# Substitutions in a minibinder against a Pleosporaceae ankyrin repeat protein

The target was an ankyrin repeat domain-containing protein from Pleosporaceae.

Target sequence: MVVSPLFLEPVSCAPVETRLAAIRAALSEGFSPNELDRRPRGVGRPLDWAIEDGAAADYAHLKQNLPIVHLLLEAGADPRLPSRHPFGWSPIDSLEAWFKQYKIRPQDFPPEVLVLKSFYEKALEAMKRVADELDAKTQLAKEVAEAAREAQKEGSLFGRLKFW

Starting binder sequence: SYLTMDEIRELLYETMLEMLDAGISEDDVTAFFYHMNKKPFEKGGRVTLEEFDEFTEEFLKEIQ

Structure prediction before any mutation:
Amino acid sequence: MVVSPLFLEPVSCAPVETRLAAIRAALSEGFSPNELDRRPRGVGRPLDWAIEDGAAADYAHLKQNLPIVHLLLEAGADPRLPSRHPFGWSPIDSLEAWFKQYKIRPQDFPPEVLVLKSFYEKALEAMKRVADELDAKTQLAKEVAEAAREAQKEGSLFGRLKFW
Amino acid sequence: SYLTMDEIRELLYETMLEMLDAGISEDDVTAFFYHMNKKPFEKGGRVTLEEFDEFTEEFLKEIQ
């Protein structure tokens, strides 16, 4: 019954360098950066934990997580995957909702909360860059597969050679 | 007695789902989430169930 360190270290009280080292070790041991935390209190995947602002979270500590976000993304965390939020938000969706609500209801974002703004801007930028790369790969794979199906359907030379 | 942070999160998520089932828009439910998510911070982590329900009712009247 081993809880992945990737769920625990983003929100632990240890210094960020200690948390980074533990996350690197867990990744090298084969823990998935995309595993869904199925514990009763699980918010989602490691990226969801890395940006979790919680009702009583220490925001000064949370804003130090940008290197953890980068490390998880580099290890293959997919920022488009749904969390356990009631709307199934991905990490990207969560951050976009945060900024939308800041614009609509700024009275709900006192200065103590706004310490997260720079961190969330940079995290969202990094996540969107990775999401764009993944979307482009998915689209290219679909185009290649469709071209291959059309070539086979039309009795292409390559299809005839395979029967030889 | 005061709700734990886990109890507040559970109540918040349950209430959001009930609001969706009642036909409240996703934008209003999202605004509710962020409005209520800040209340424990504002009250030093001391929110009772009665206070949670009061804050919820106040928000629902606001969006009518």

All structures and outcomes described here were computed, and none was measured in an experiment.

1. With binder Thr56 to Val, the predicted grip on the target neither tightened nor loosened. Neither side chain at this helix 3 position made a lasting target contact. Binder Tyr34 lost its packing on target Ala97 at no apparent cost, and the starting design remained the baseline.

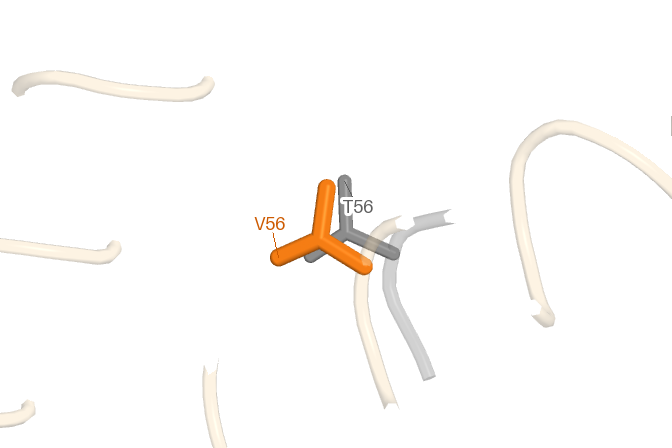
Thr56 to Val, with the old side chain gray and the new one orange; target residues, blue in close-ups, are too distant to appear here. Here and below, any dashes link polar atoms that lie close in one sampled model; the text counts only contacts that most of the models share.

2. Computationally, the binder carrying Ala31 to Leu bound less well than the baseline. Ala31, on helix 2, had only grazed target Gln101, Arg105 and Asp108, and the mutant could not be placed reliably on the target. Leucine probably needed more room than this spot offered.

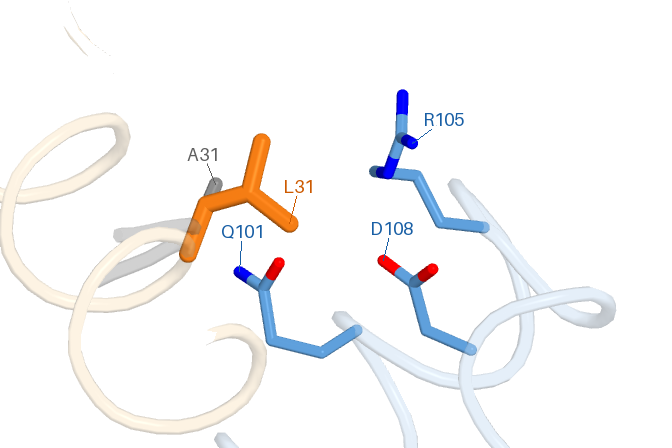
Ala31 to Leu, with target Gln101, Arg105 and Asp108.

3. The predicted affinity of the Glu62 to Asp mutant came out even with the baseline. Shortening this helix 3 side chain removed its salt bridge to target Arg105, while binder Met16 gained packing on target Pro86. The bridge seemed dispensable, but the substitution was not kept.

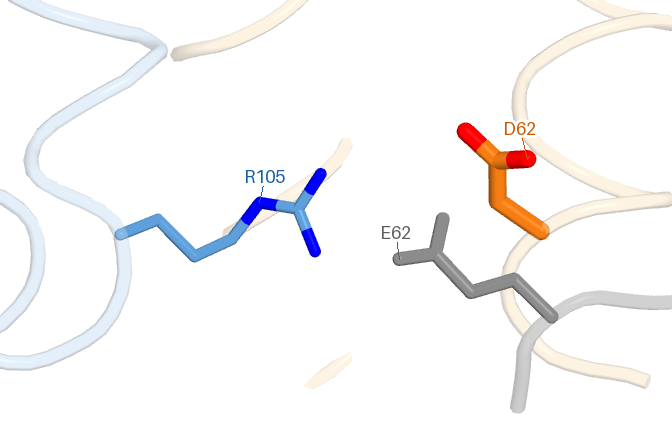
Glu62 to Asp, with target Arg105.

4. Changing binder Glu26 to Gln had no net effect on modelled binding. Both side chains packed against target Phe87 from helix 2, suggesting that this contact did not need a negative charge. Binder Lys38 also gained packing on target Pro110, but the baseline stood.

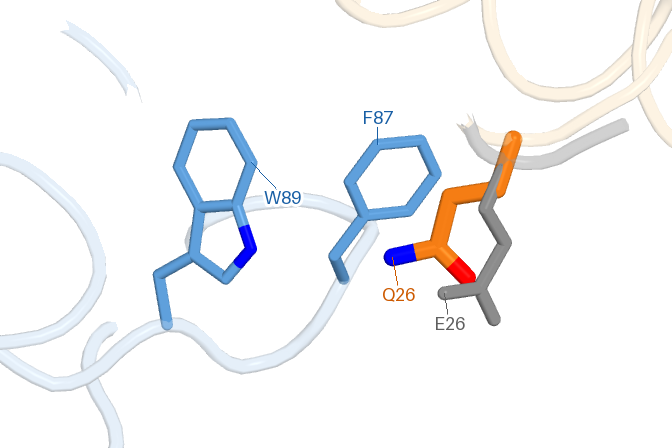
Glu26 to Gln, with target Phe87 and Trp89.

5. His35 to Glu was predicted to reduce affinity. The histidine, on binder helix 2, had packed against target Asp108 and hydrogen-bonded to it, whereas the mutant had no dependable bound arrangement. Placing one carboxylate beside another likely caused repulsion.

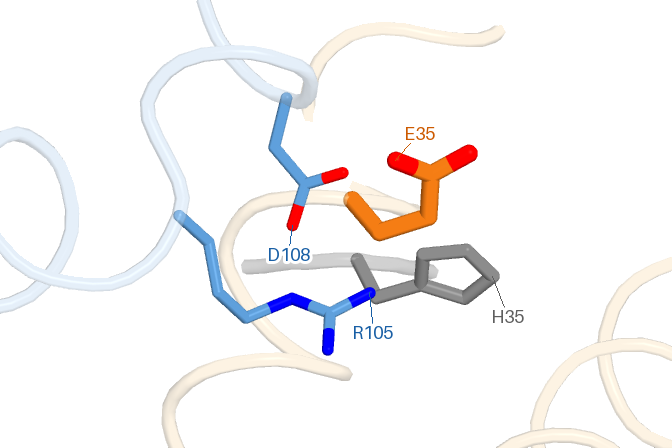
His35 to Glu, with target Arg105 and Asp108.

6. The modelled grip of the Thr30 to Met mutant loosened. Thr30, on helix 2, had rested against target Trp89 and Gln101. With methionine the binder's placement became uncertain, perhaps because a long chain did not fit where a short, branched one had.

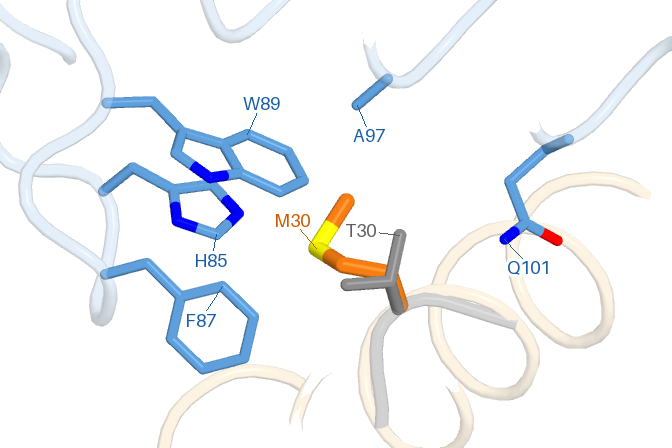
Thr30 to Met, laid onto the baseline's pose, with target His85, Phe87, Trp89, Ala97 and Gln101.

7. In the computation, the binder carrying Thr30 to His bound less favorably than the baseline. No trustworthy complex emerged to show what became of the packing on target Trp89 and Gln101. Histidine is polar and methionine is not, so their shared bulk was the likelier problem.

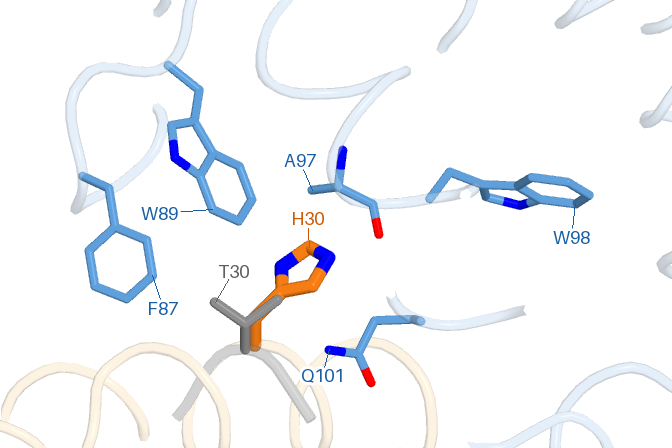
Thr30 to His, with target Phe87, Trp89, Ala97, Trp98 and Gln101.

8. Set against the baseline, the computed affinity of the Glu26 to Val mutant came out level. Valine lay against target Phe87 as glutamate and glutamine had, so this contact appeared to accept charged, polar and nonpolar side chains alike. Glu26 stayed.

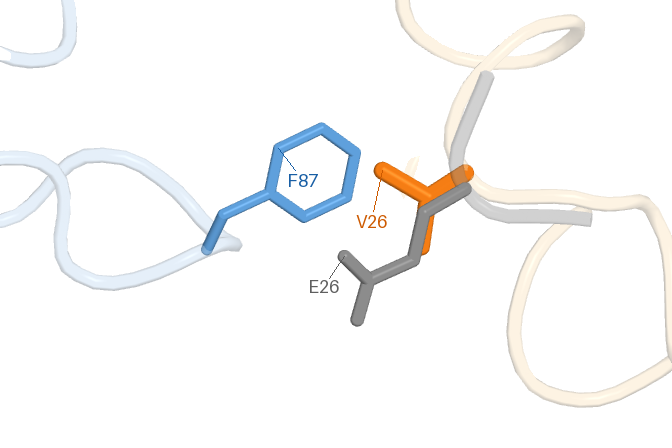
Glu26 to Val, with target Phe87.

9. Changing binder Met5 to Lys enhanced predicted binding. Both residues packed on target Ala56 from helix 1, so the contacts did not explain the gain, although a positive charge may have suited the region around target Glu52. This mutant became the baseline.

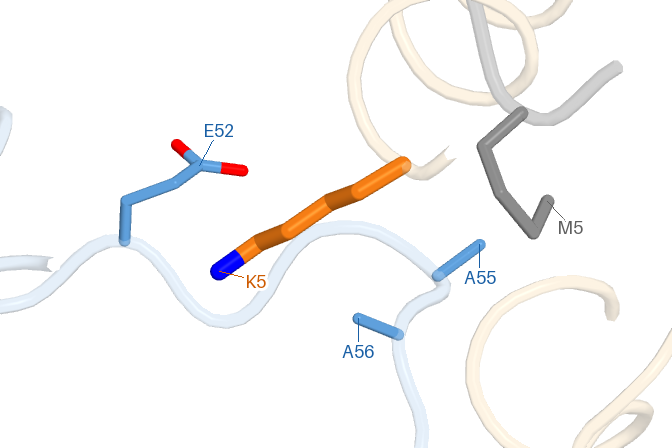
Met5 to Lys, with target Glu52, Ala55 and Ala56.

10. Arg9 to Phe was predicted to lower affinity relative to the new baseline. Arg9, on binder helix 1, had packed against target Val43, Trp49 and Glu52 and formed a salt bridge with that glutamate. The mutant could not be positioned with confidence. A rigid, neutral ring presumably replaced neither arginine's flexible reach nor its polarity.

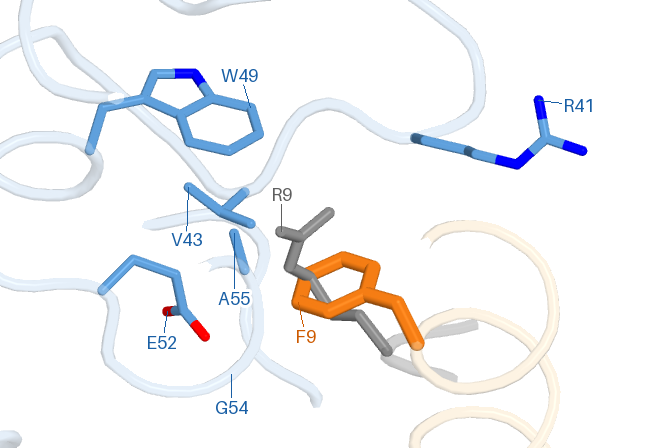
Arg9 to Phe, with target Arg41, Val43, Trp49 and Glu52 among the residues drawn.

11. Computationally, Ala31 to Leu, now made alongside Lys5, left the binder far weaker than the baseline. Alanine's glancing contacts with target Gln101, Arg105 and Asp108 again gave way to an uncertain complex. A residue that contributes little contact may still need to be small so that its helix can approach the target.

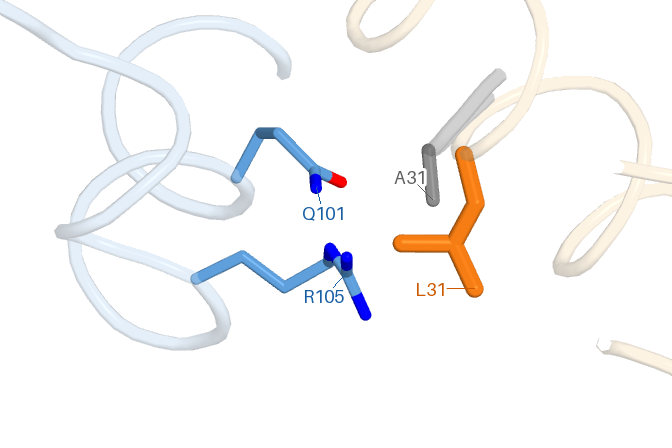
Ala31 to Leu, with target Gln101 and Arg105.

12. The expected affinity of the Thr30 to Gln mutant fell behind the baseline. Threonine had packed on target Trp89 and Gln101, but glutamine yielded no reliable binding geometry. Three larger residues of differing chemistry had now fared worse here, pointing to a limit on size or shape.

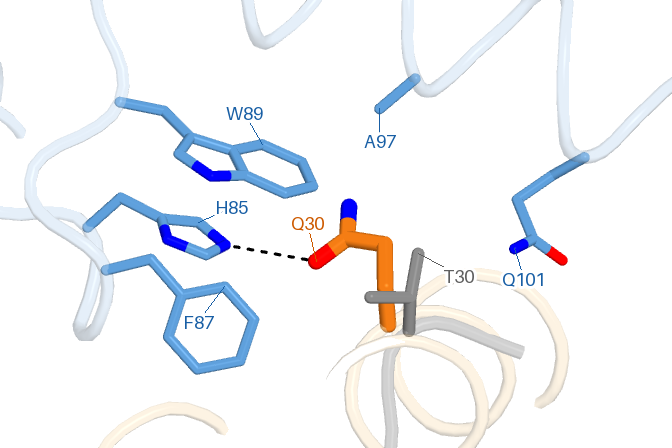
Thr30 to Gln, with target His85, Phe87, Trp89, Ala97 and Gln101.

13. Changing binder Ala31 to Asp severely impaired modelled binding and left the binder's position in doubt. Aspartate might have paired with target Arg105, but alanine had also brushed target Gln101 and Asp108. Crowding would account for both leucine and aspartate, with repulsion from Asp108 a possible further cost here.

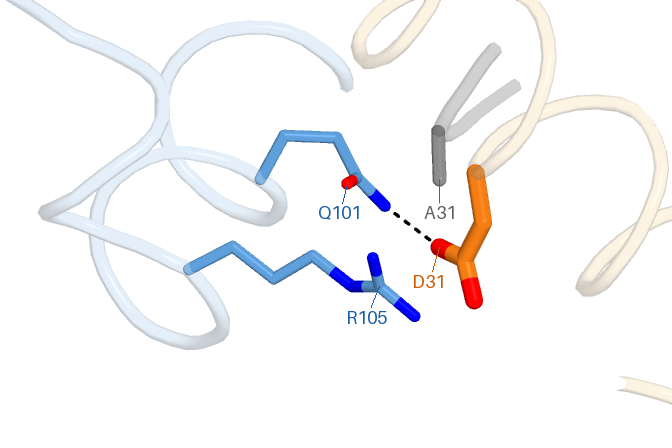
Ala31 to Asp, with target Gln101 and Arg105.

14. Met36 to Phe was predicted to preserve affinity. Both side chains, on binder helix 2, only skimmed target Ala55, so exchanging one large hydrophobic residue for another apparently changed little at the interface. It was not carried forward.

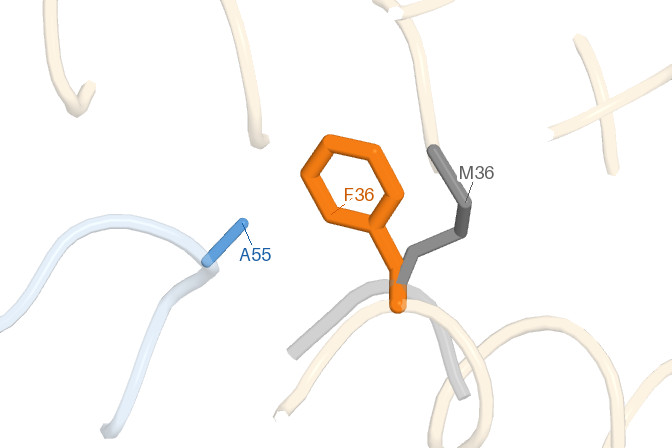
Met36 to Phe, with target Ala55.

15. With binder Leu20 to Lys, the predicted grip tightened. Lysine kept this helix 1 position's packing on target Phe87, plausibly because its hydrocarbon stem can stand in for leucine while adding a polar tip. Elsewhere, hydrogen bonds appeared from binder Glu26 to target Trp89 and from binder Asn37 to target Tyr59, and these may have contributed. Lys20 joined Lys5 in the baseline.

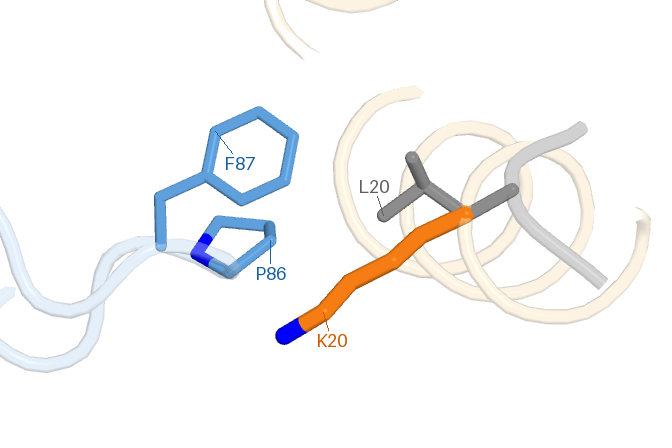
Leu20 to Lys, with target Pro86 and Phe87.

16. The binder carrying Glu7 to Gln was computed to bind less well than the baseline. Glu7, on helix 1, had lightly touched target Arg41, while glutamine held no consistent contact. Binder Asn37 also lost its hydrogen bonds to target Tyr59 and the backbone of target Ala55. Either those losses or a weaker electrostatic attraction to Arg41 could have been responsible.

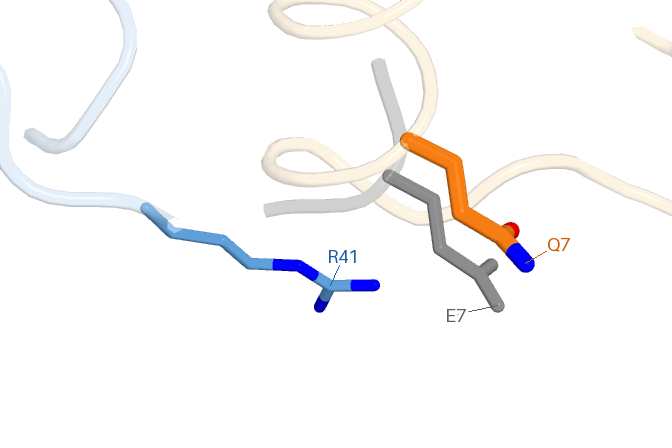
Glu7 to Gln, with target Arg41.

17. The predicted affinity of the Val29 to Trp mutant came out far behind the baseline. Val29, on helix 2, had sat against target Phe87, and the mutant gave no convincing complex. Binder Lys20 and Glu26 also met that ring, which probably left too little space for an indole.

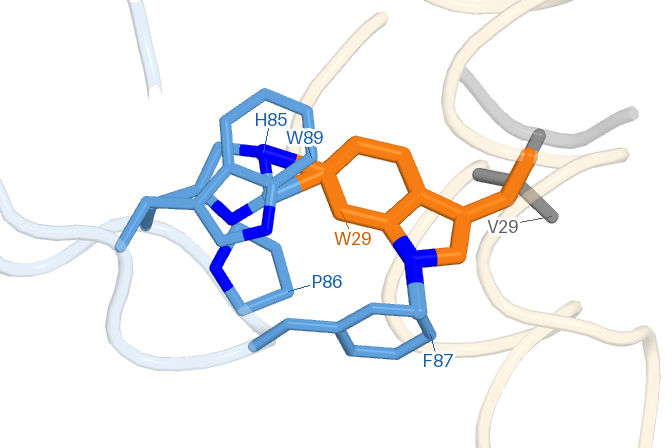
Val29 to Trp, with target His85, Pro86, Phe87 and Trp89.

18. Changing binder His35 to Phe improved computed binding. Phenylalanine gave up the hydrogen bond to target Asp108 and made only faint contact with it and target Arg105, so the local contacts did not explain the result. The benefit may have come from new packing elsewhere: binder Arg9, Glu10 and Phe33 on target Glu52, Arg41 and Asp53, respectively. The result also suggested that glutamate had suffered at position 35 for its charge more than for any lost hydrogen bond. Phe35 was carried forward.

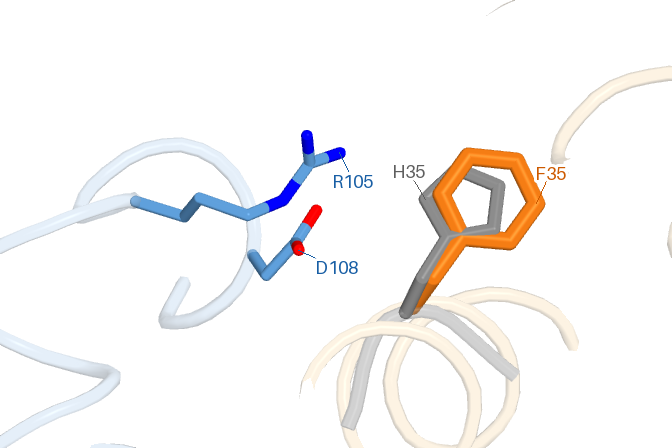
His35 to Phe, with target Arg105 and Asp108.

19. Phe33 to Lys was predicted to enhance affinity over the baseline. The ring, on binder helix 2, had lain against target Asp53 and Gly54, whereas lysine formed a salt bridge with Asp53, probably a better match for this acidic loop. Binder Tyr13 gained packing and a hydrogen bond with target Glu52, while binder Arg9 lost its salt bridge to that residue. Lys33 was kept.

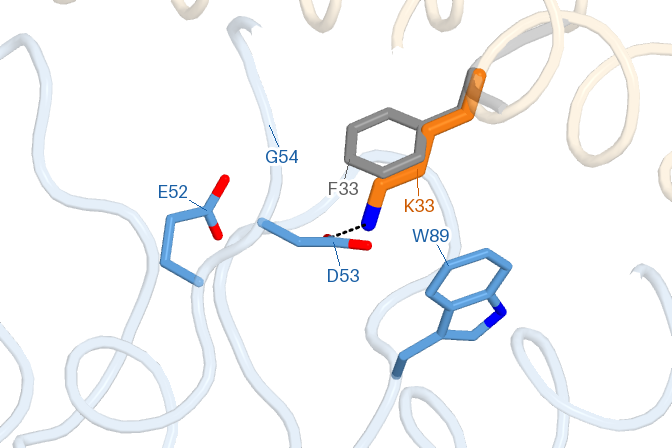
Phe33 to Lys, with target Glu52, Asp53, Gly54 and Trp89.

The best design combined Met5 to Lys, Leu20 to Lys, Phe33 to Lys and His35 to Phe. It was predicted to bind far better than the starting design, with a confidently modelled interface.

Final binder sequence: SYLTKDEIRELLYETMLEMKDAGISEDDVTAFKYFMNKKPFEKGGRVTLEEFDEFTEEFLKEIQ

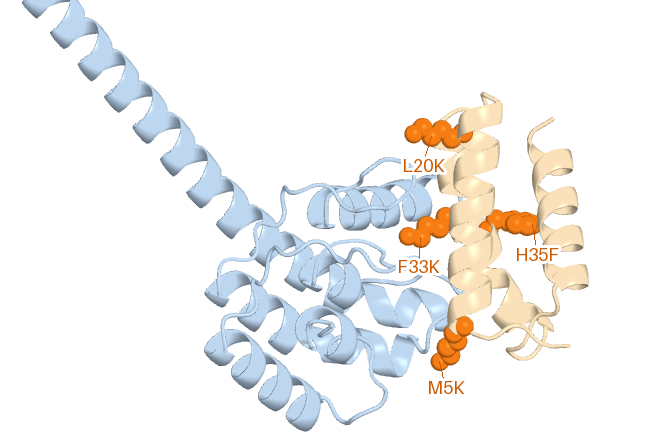
The final complex, with the target pale blue, the binder pale orange and the side chains that differ from the start as orange spheres.

The predictions favored a binder that met this target mainly through helices 1 and 2. Binder Tyr13, Met16, Lys20, Glu26, Val29 and Thr30 covered the target loop from His85 to Trp89, with Lys20 also hydrogen-bonding to the backbone of target Pro86. Aromatic residues supplied further packing: binder Tyr34 against target Ala97, Trp98, Gln101 and Phe109, and binder Phe41 against target Tyr59, Glu112 and Val113, although neither was tested by substitution.

Around target Glu52 and Asp53, the predictions favored long, positive side chains at binder positions 5, 9 and 33, accompanied by hydrogen bonds from binder Tyr13 and Asn37. They also preferred glutamate at binder position 7, lysine at 20 and phenylalanine at 35, while positions 26, 36, 56 and 62 tolerated the substitutions tried. They disfavored an aromatic ring at position 9, an acid at 31 or 35 near target Asp108, and above all added bulk at binder Val29, Thr30 and Ala31, where compact side chains consistently fared best.